Nanobody mutations against an Elizabethkingia DUF4296 protein

The target is a DUF4296 domain-containing protein from Elizabethkingia.

Target sequence: MKTILFLTSLILITLSCNQKRNESGENTAFIKTNIKKDSAITLLNTVDSIMKKAIKKEISPKEVNKQIEPLMKKYEKYLSELSTQDSIEIQKYRIDQINKMIDLQLEQQK

Starting nanobody, numbered sequentially along the chain: QVQLVESGGGLVQAGGSLRLSCTASGRTISDYTMAWFRQAPGKERDRVSAITGGDGLTWYHDSVKGRFTISRDNAKNTVYLQMNSLKPEDTAVYYCAAFLGFSGGRITVYVYWGQGTQVTVSS

A model of the two together, with the target as the first chain:
């Protein structure tokens, strides 16, 4: 806004401030939804990291189950609370991770 | 120990359909990620489709998307690949494989393969 476009600068400043301060109920609900998406992705990445250690035989199958089971339950809960569109997006992310995991398992079998 | 047996392969004309089955014994496969691969002579083994244990998410290679459908019947300990609108380039040996699952107390890091079933699509 201050130098180029008044609406663009105001929108950028407002979005930055609103995200940090949660100034309205609708902004709070939007931020909460984005937090659940980011949390779901973070859970999937944590599970992916644990599975990679298991494939590399750095941790036992028993320890893998102990670590992963509560993470996947939390992931499933977050997924169920997302919109259909957000759910589909997150599941595509998970499918891509699974394909990479299959590749890793095949390489470790060789 | 998981033993996988594929069936349902054969010779079919282009545009036809086949349904492949992969029946497991030794262990319940409901928690495993199951996949179909194919290998034509002189080519690398390609992933065709996969289905996750538990939640049943599916994936398809772009070359088969919209024509092939993977499904699971846990009561029969069986995974299917329904192949429609078959093309000569689908000609290959098709393999079923079981990969590490997320849930259950008896997860293995080993990959289990079937012995394969031939699919031949004539023009």
């Amino acid at each position: 806004m201050k130098t180029i476009l008044f609406l663009t600068s105001l929108i950028l400043i407002t979005l930055s401030c609103n995200q940090k301060r949660n100034e309205s109920g609708e902004n709070t609900a939007f931020i909460k939804t984005n937090i659940k998406k980011d949390s779901a992705i973070t859970l999937l990445n944590t599970v992916d990291s644990i599975m990679k250690k298991a494939i590399k035989k750095e941790i036992s199958p028993k320890e893998v189950n102990k670590q992963i089971e509560p993470l996947m339950k939390k992931y499933e809960k977050y997924l169920s609370e997302l919109s259909t569109q957000d759910s589909i997006e997150i599941q595509k992310y998970r499918i891509d991770q699974i394909n990479k995991m299959i590749d890793l398992q095949l390489e470790q079998q060789k | 120990q998981v033993q996988l047996v594929e069936s349902g392969g054969g010779l079919v004309q282009a545009g036809g359909s086949l349904r492949l089955s992969c029946t497991a014994s030794g262990r319940t496969i409901s928690d495993y990620t199951m996949a179909w691969f194919r290998q034509a002579p002189g080519k690398e083994r390609d992933r065709v489709s996969a289905i996750t244990g538990g939640d049943g998410l599916t994936w398809y290679h772009d070359s088969v998307k919209g024509r092939f459908t993977i499904s699971r019947d846990n009561a029969k300990n069986t995974v299917y690949l329904q192949m429609n609108s078959l093309k000569p380039e689908d000609t290959a040996v098709y393999y079923c494989a079981a990969f590490l699952g997320f849930s259950g107390g008896r997860i293995t890091v080993y990959v289990y393969w079937g012995q394969g079933t031939q699919v031949t699509v004539s023009s």

All structures and binding outcomes here are computer predictions rather than measurements.

What happens when the nanobody takes F102I and V111T, both in CDR3? Computed binding is essentially unchanged, so the starting design remains the parent sequence, the best so far. F102 lies against target V47, M51, I68 and R94, whereas isoleucine only grazes the surface. T111 gives up valine's contact with target Q105 but still hydrogen-bonds to Q109. The contacts do not explain why these losses cost so little.

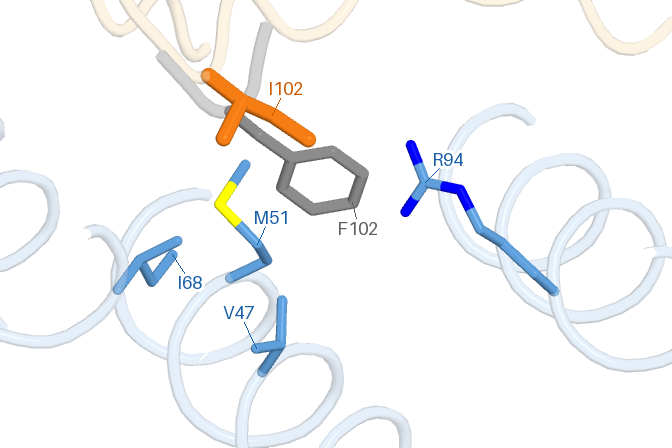
F102I near target V47, M51, I68 and R94, with the old side chain gray, the new one orange and target residues blue. Each close-up shows one of several predicted models, with close polar atoms joined by dashes; the text counts only contacts that most of the models share.

How does a mutant with T52K in CDR2 and Y110V in CDR3 fare? It is strongly disfavored by the calculation, which cannot place it reliably on the target. In the parent sequence, T52 rests against target I98, while Y110 only brushes Q105. A long, charged lysine may suit that hydrophobic spot poorly, though either mutation could be responsible.

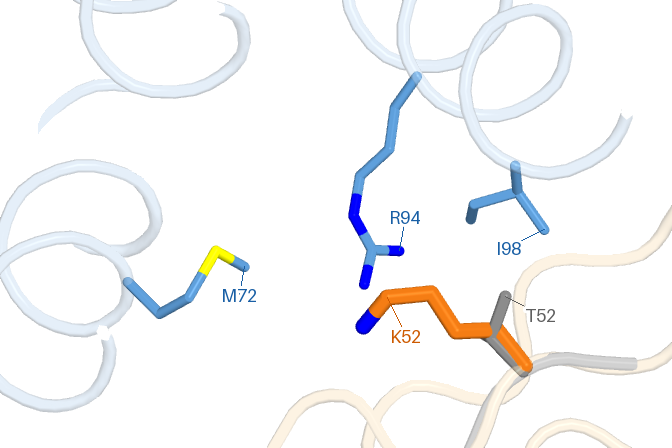
T52K overlaid on the earlier pose, with target M72, R94 and I98.

What about W59Q in CDR2 with I107N in CDR3? The modelled interaction gets much weaker, and no dependable binding geometry emerges. W59 covers target I95 and N99, and I107 meets target N65. Both mutations replace nonpolar surface with polar amides, which probably gain less from being buried.

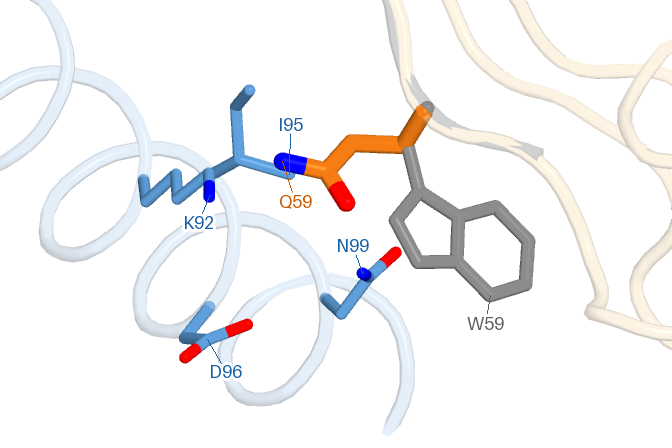
W59Q overlaid on the earlier pose, with target K92, I95, D96 and N99.

Suppose the same positions take W59F and I107F. What follows? Computed binding goes up, and this mutant becomes the parent sequence. F59 retains target I95 and N99. F107 spreads over target M51, A54, P61 and V64, with a backbone hydrogen bond to N65. Nanobody L100 gains target M101 and V109 gains a backbone hydrogen bond to Q105, while F102 loses V47 and R94. The ring at 107 plausibly fills a hydrophobic patch, although the pair does not isolate its effect.

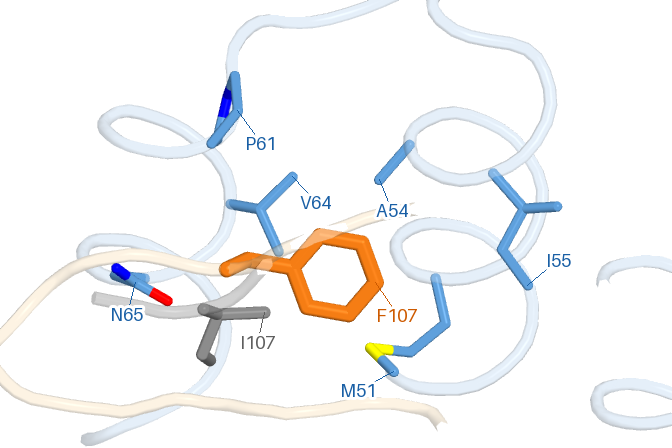
I107F with target M51, A54, I55, P61, V64 and N65.

Where do F59M and V111L lead? The mutant is expected to be a weaker binder. M59 keeps target I95 but trades N99 for I98, which nanobody T52 no longer touches. L111 keeps target Q109 and exchanges Q105 for L106. Both positions stay hydrophobic, so shape may be the difficulty.

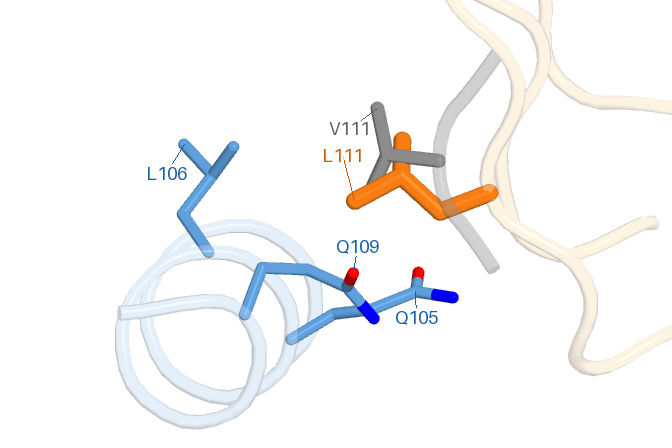
V111L with target Q105, L106 and Q109.

What is the effect of D55N in CDR2 together with F107Y? Computed binding drops sharply, leaving the complex uncertain. Neutral asparagine cannot reproduce the salt bridge from D55 to target R94, and tyrosine brings a hydroxyl to the nonpolar patch around target M51 and V64. Either could be costly.

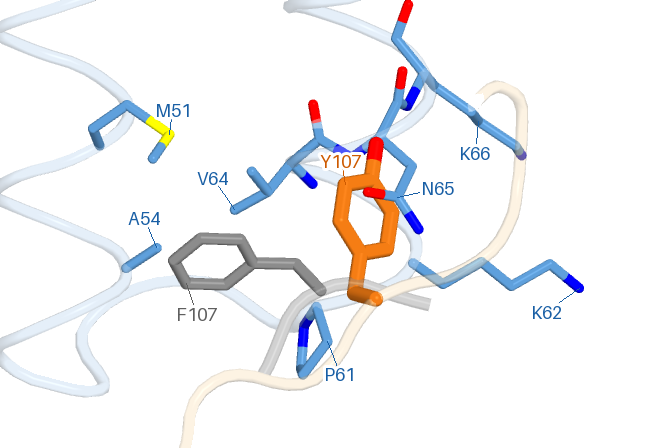
F107Y overlaid on the earlier pose, with target M51, A54, P61, V64 and N65 among the residues drawn.

How does the calculation treat F99L in CDR3? It is favored, and joins the parent sequence. Phenylalanine touches target I102, Q105 and L106, and leucine only I102. However, framework R47 gains a hydrogen bond to target N99, and both R47 and nanobody L100 gain contact with I102, while T52 loses I98. The smaller side chain may let its neighbors settle closer to the target helix.

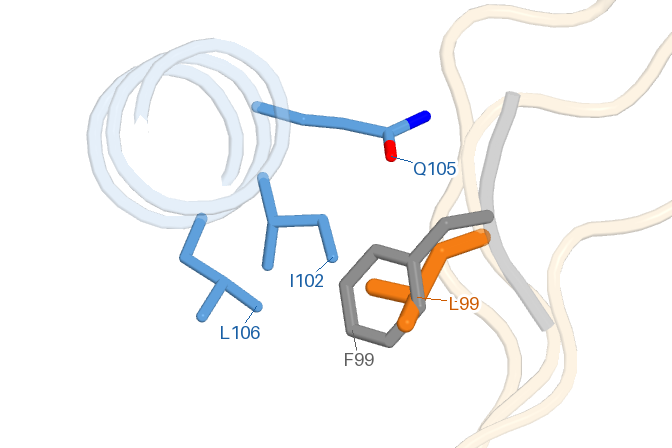
F99L with target I102, Q105 and L106.

What comes of combining F59P with V111R? The modelled interaction becomes far weaker. P59 only skims target I95, I98 and N99, where phenylalanine sits snugly, and R111 makes glancing contacts in place of valine's fit against target Q105, L106 and Q109. Nanobody L100 loses target M101 and I102, and new contacts elsewhere do not compensate. Proline may distort the backbone, and arginine may be too long and polar here.

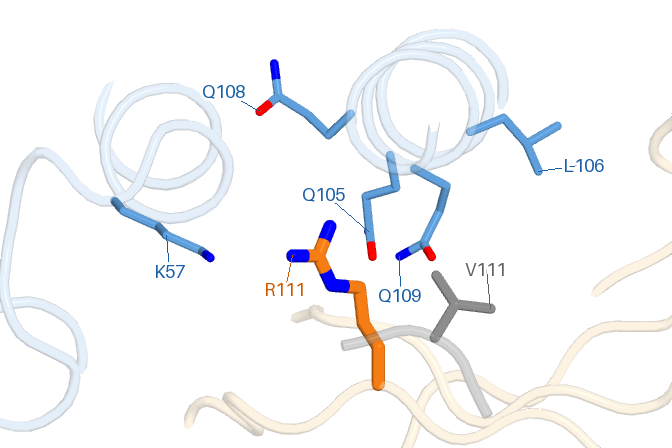
V111R with target K57, Q105, L106, Q108 and Q109.

How do L57Y in CDR2 and Y110L affect the design? They are heavily disfavored, with no trustworthy placement on the target. L57 nestles among target Q91, R94 and I95, where tyrosine might be too bulky. Y110 hardly reaches target Q105, but its ring could support the nanobody's own loop, so the cause remains open.

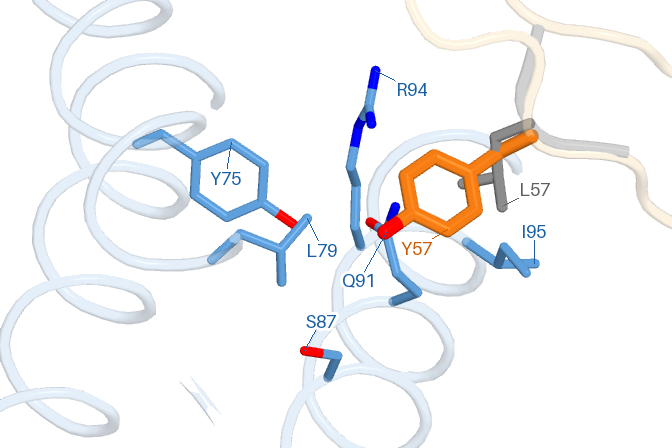
L57Y overlaid on the earlier pose, with target residues including Q91, R94 and I95.

What if F59W and F107I restore the original residues at those positions? Computed binding goes down. W59 lacks the contact that F59 now has with target I98. I107 keeps target M51 and V64 and touches N65, but loses A54, I55 and P61. Hydrogen bonds from nanobody R47 to target N99 and from the L100 backbone to target Q105 also disappear. The phenylalanines appear to fit better as a pair.

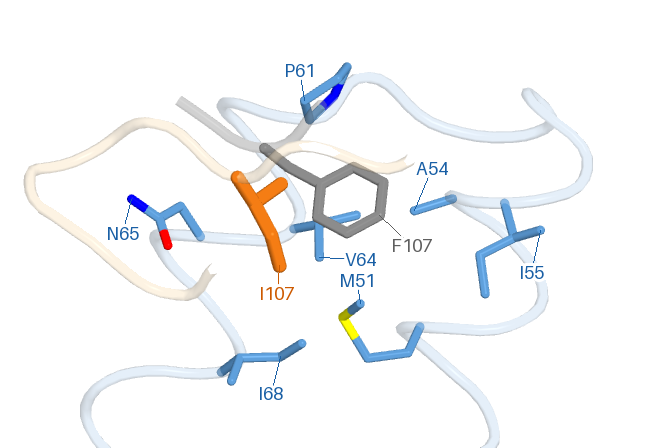
F107I with target M51, A54, I55, P61, V64, N65 and I68.

What does L100Q do in CDR3? The modelled interaction gets weaker. Leucine contacts target M51, M101, I102 and Q105, with a backbone hydrogen bond to Q105, whereas glutamine just brushes M51 and Q105. This lone mutation suggests that the mostly hydrophobic site needs a nonpolar side chain.

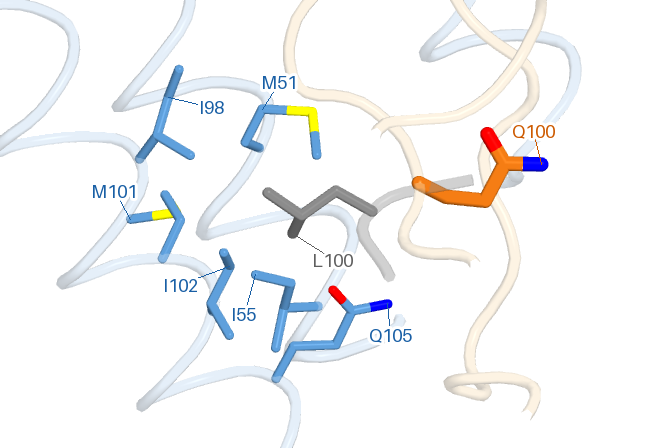
L100Q with target M51, I55, I98, M101, I102 and Q105.

How does F59L perform alongside Y110F? The calculation disfavors the pair. L59 holds target I95 and I98 but loses N99. F110 gains a backbone hydrogen bond to target Q105, and nanobody L100 shifts from target I102 to I55. Like methionine, leucine at 59 misses N99, hinting that a flat ring covers this stretch better.

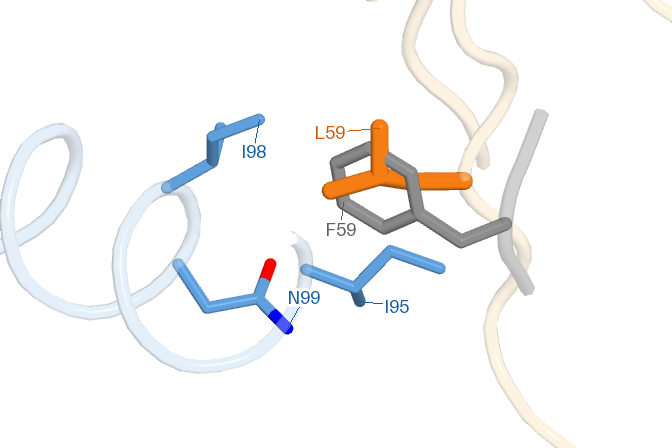
F59L with target I95, I98 and N99.

What results from L100S with V111Y? A much weaker binder is expected, and its position on the target is unresolved. Small, polar serine would forfeit leucine's hydrophobic contacts with target M51, M101 and I102, consistent with L100Q. Tyrosine may also crowd valine's place beside target Q105, L106 and Q109.

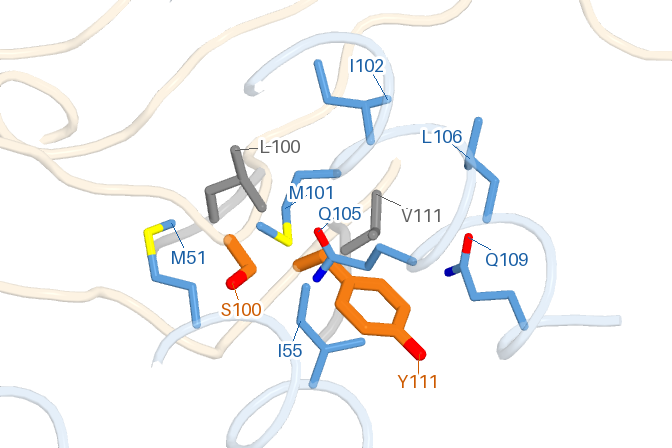
L100S and V111Y with target M51, I55, M101, I102, Q105, L106 and Q109.

What happens with T58F in CDR2? Computed binding falls. Threonine and phenylalanine alike scarcely reach target I95, so the ring adds little interface, and nanobody T52 even regains target I98. The contacts do not account for the decline.

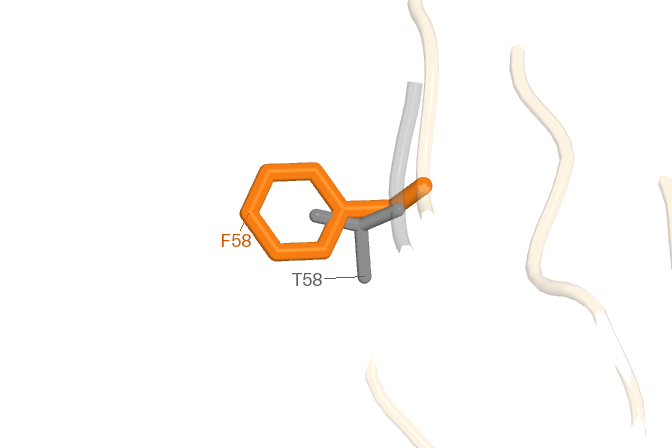
T58F, with no target residue near enough to be drawn.

And what about T58Q with L99Q? The modelled interaction weakens greatly, and the model settles on no reliable complex. T58 is peripheral, but L99 lies against target I102. A polar amide beside that isoleucine is a plausible cause, though the two mutations are not separated.

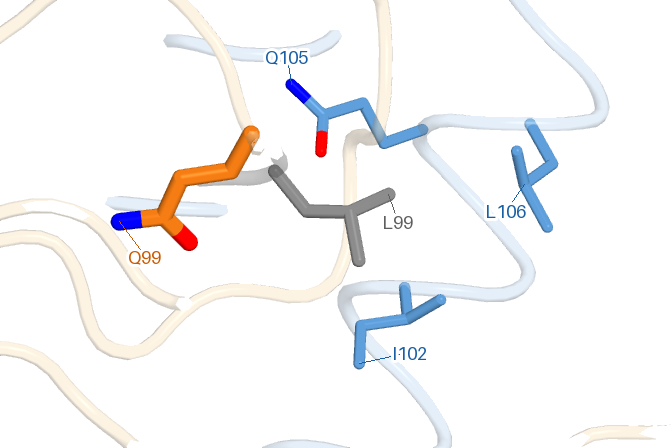
L99Q overlaid on the earlier pose, with target I102, Q105 and L106.

How does F107I behave by itself? It is expected to be a weaker binder. Isoleucine again reaches target M51, V64 and N65 while losing A54, I55 and P61. Nanobody V109 picks up target A54 and F59 picks up I102, but R47 loses some contact with N99. This isolates a preference for phenylalanine at 107, probably because its broad ring spans more of the patch.

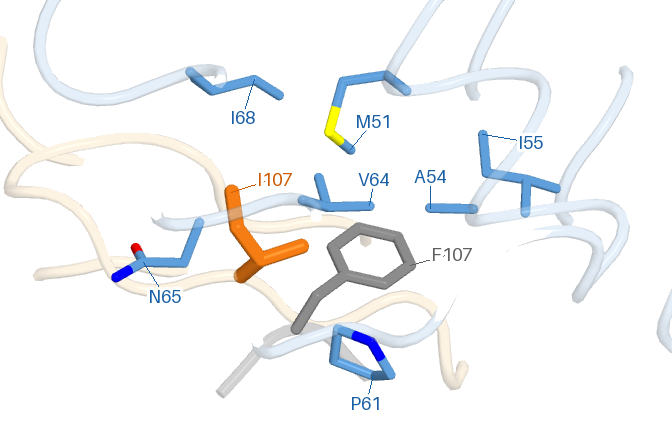
F107I among target M51, A54, I55, P61, V64, N65 and I68.

What do T108Q and V111L bring to CDR3? Computed binding falls steeply, with no credible docked arrangement. T108 only lightly touches target Q105, while V111 fits against Q105, L106 and Q109. Leucine at 111 has now appeared in two disfavored mutants, which suggests limited room, although each carries a second mutation.

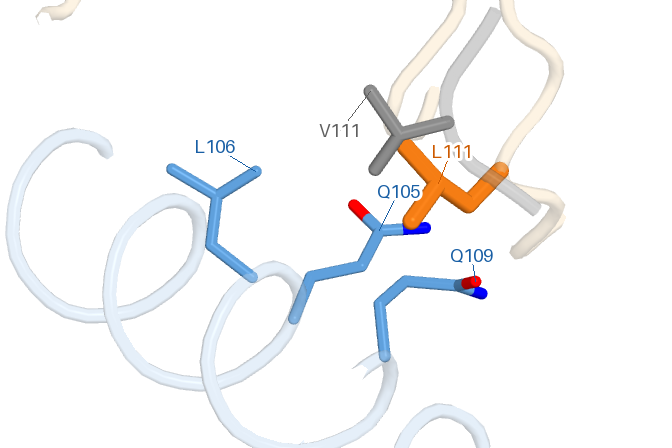
V111L beside target Q105, L106 and Q109.

What is the outcome of T108I with V109A? The modelled interaction gets stronger, and both mutations enter the parent sequence. Position 108 goes from a light touch on target Q105 to a backbone hydrogen bond. A109 keeps valine's backbone bond to Q105 and adds one to target Q109. Nanobody L99, L100 and R106 gain contacts with target L106, I55 and P61, respectively. Since the new bonds use the backbone, the pair probably helps by reseating the loop.

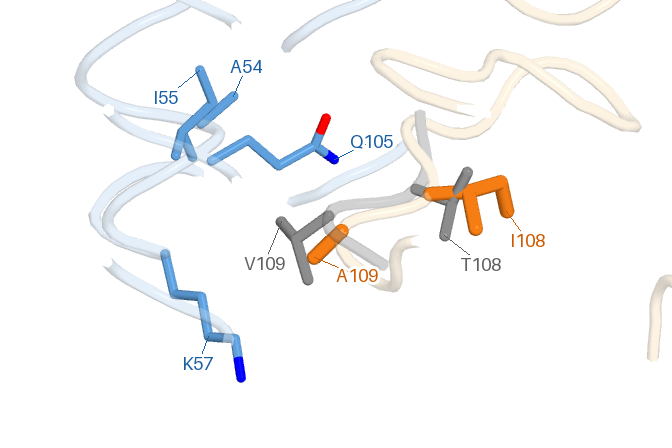
V109A and T108I with target A54, I55, K57 and Q105.

The best design overall carries W59F, F99L, I107F, T108I and V109A. It is expected to be a much stronger binder than the start, and its interface is predicted with confidence.

Final nanobody sequence: QVQLVESGGGLVQAGGSLRLSCTASGRTISDYTMAWFRQAPGKERDRVSAITGGDGLTFYHDSVKGRFTISRDNAKNTVYLQMNSLKPEDTAVYYCAALLGFSGGRFIAYVYWGQGTQVTVSS

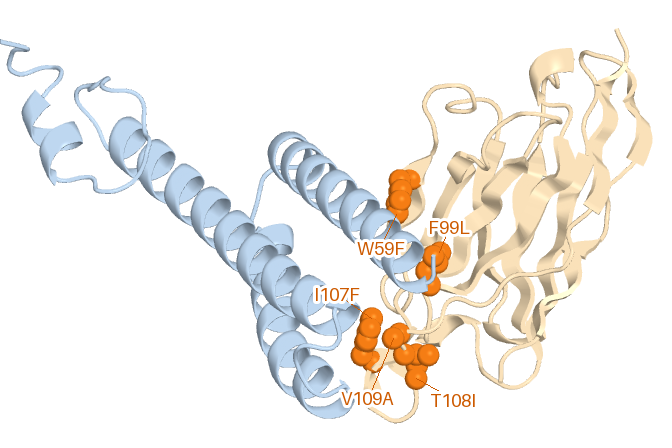
The final complex, with the target pale blue, the nanobody pale orange and side chains that differ from the start as orange spheres.

On this largely helical site, the predictions favor well-fitted hydrophobic side chains. Single mutations give the clearest evidence: phenylalanine at nanobody position 107 over target M51, A54, I55, P61 and V64, leucine at 100 against target M101 and I102, and leucine rather than phenylalanine at 99. Paired mutations support phenylalanine at 59 across target I95, I98 and N99, compact valine at 111, and I108 with A109, whose backbones bond to target Q105.

The favored design also keeps L57 against target I95 and the salt bridge from D55 to target R94, though neither is tested alone. Framework R47 pairs with target D103, and framework F37 and W113 cover target L106, all without being varied. The calculations argue against polar replacements at 59, 99, 100 and 107, larger side chains at 111, and a ring at peripheral position 58, with the caution that many of these changes are seen only in pairs.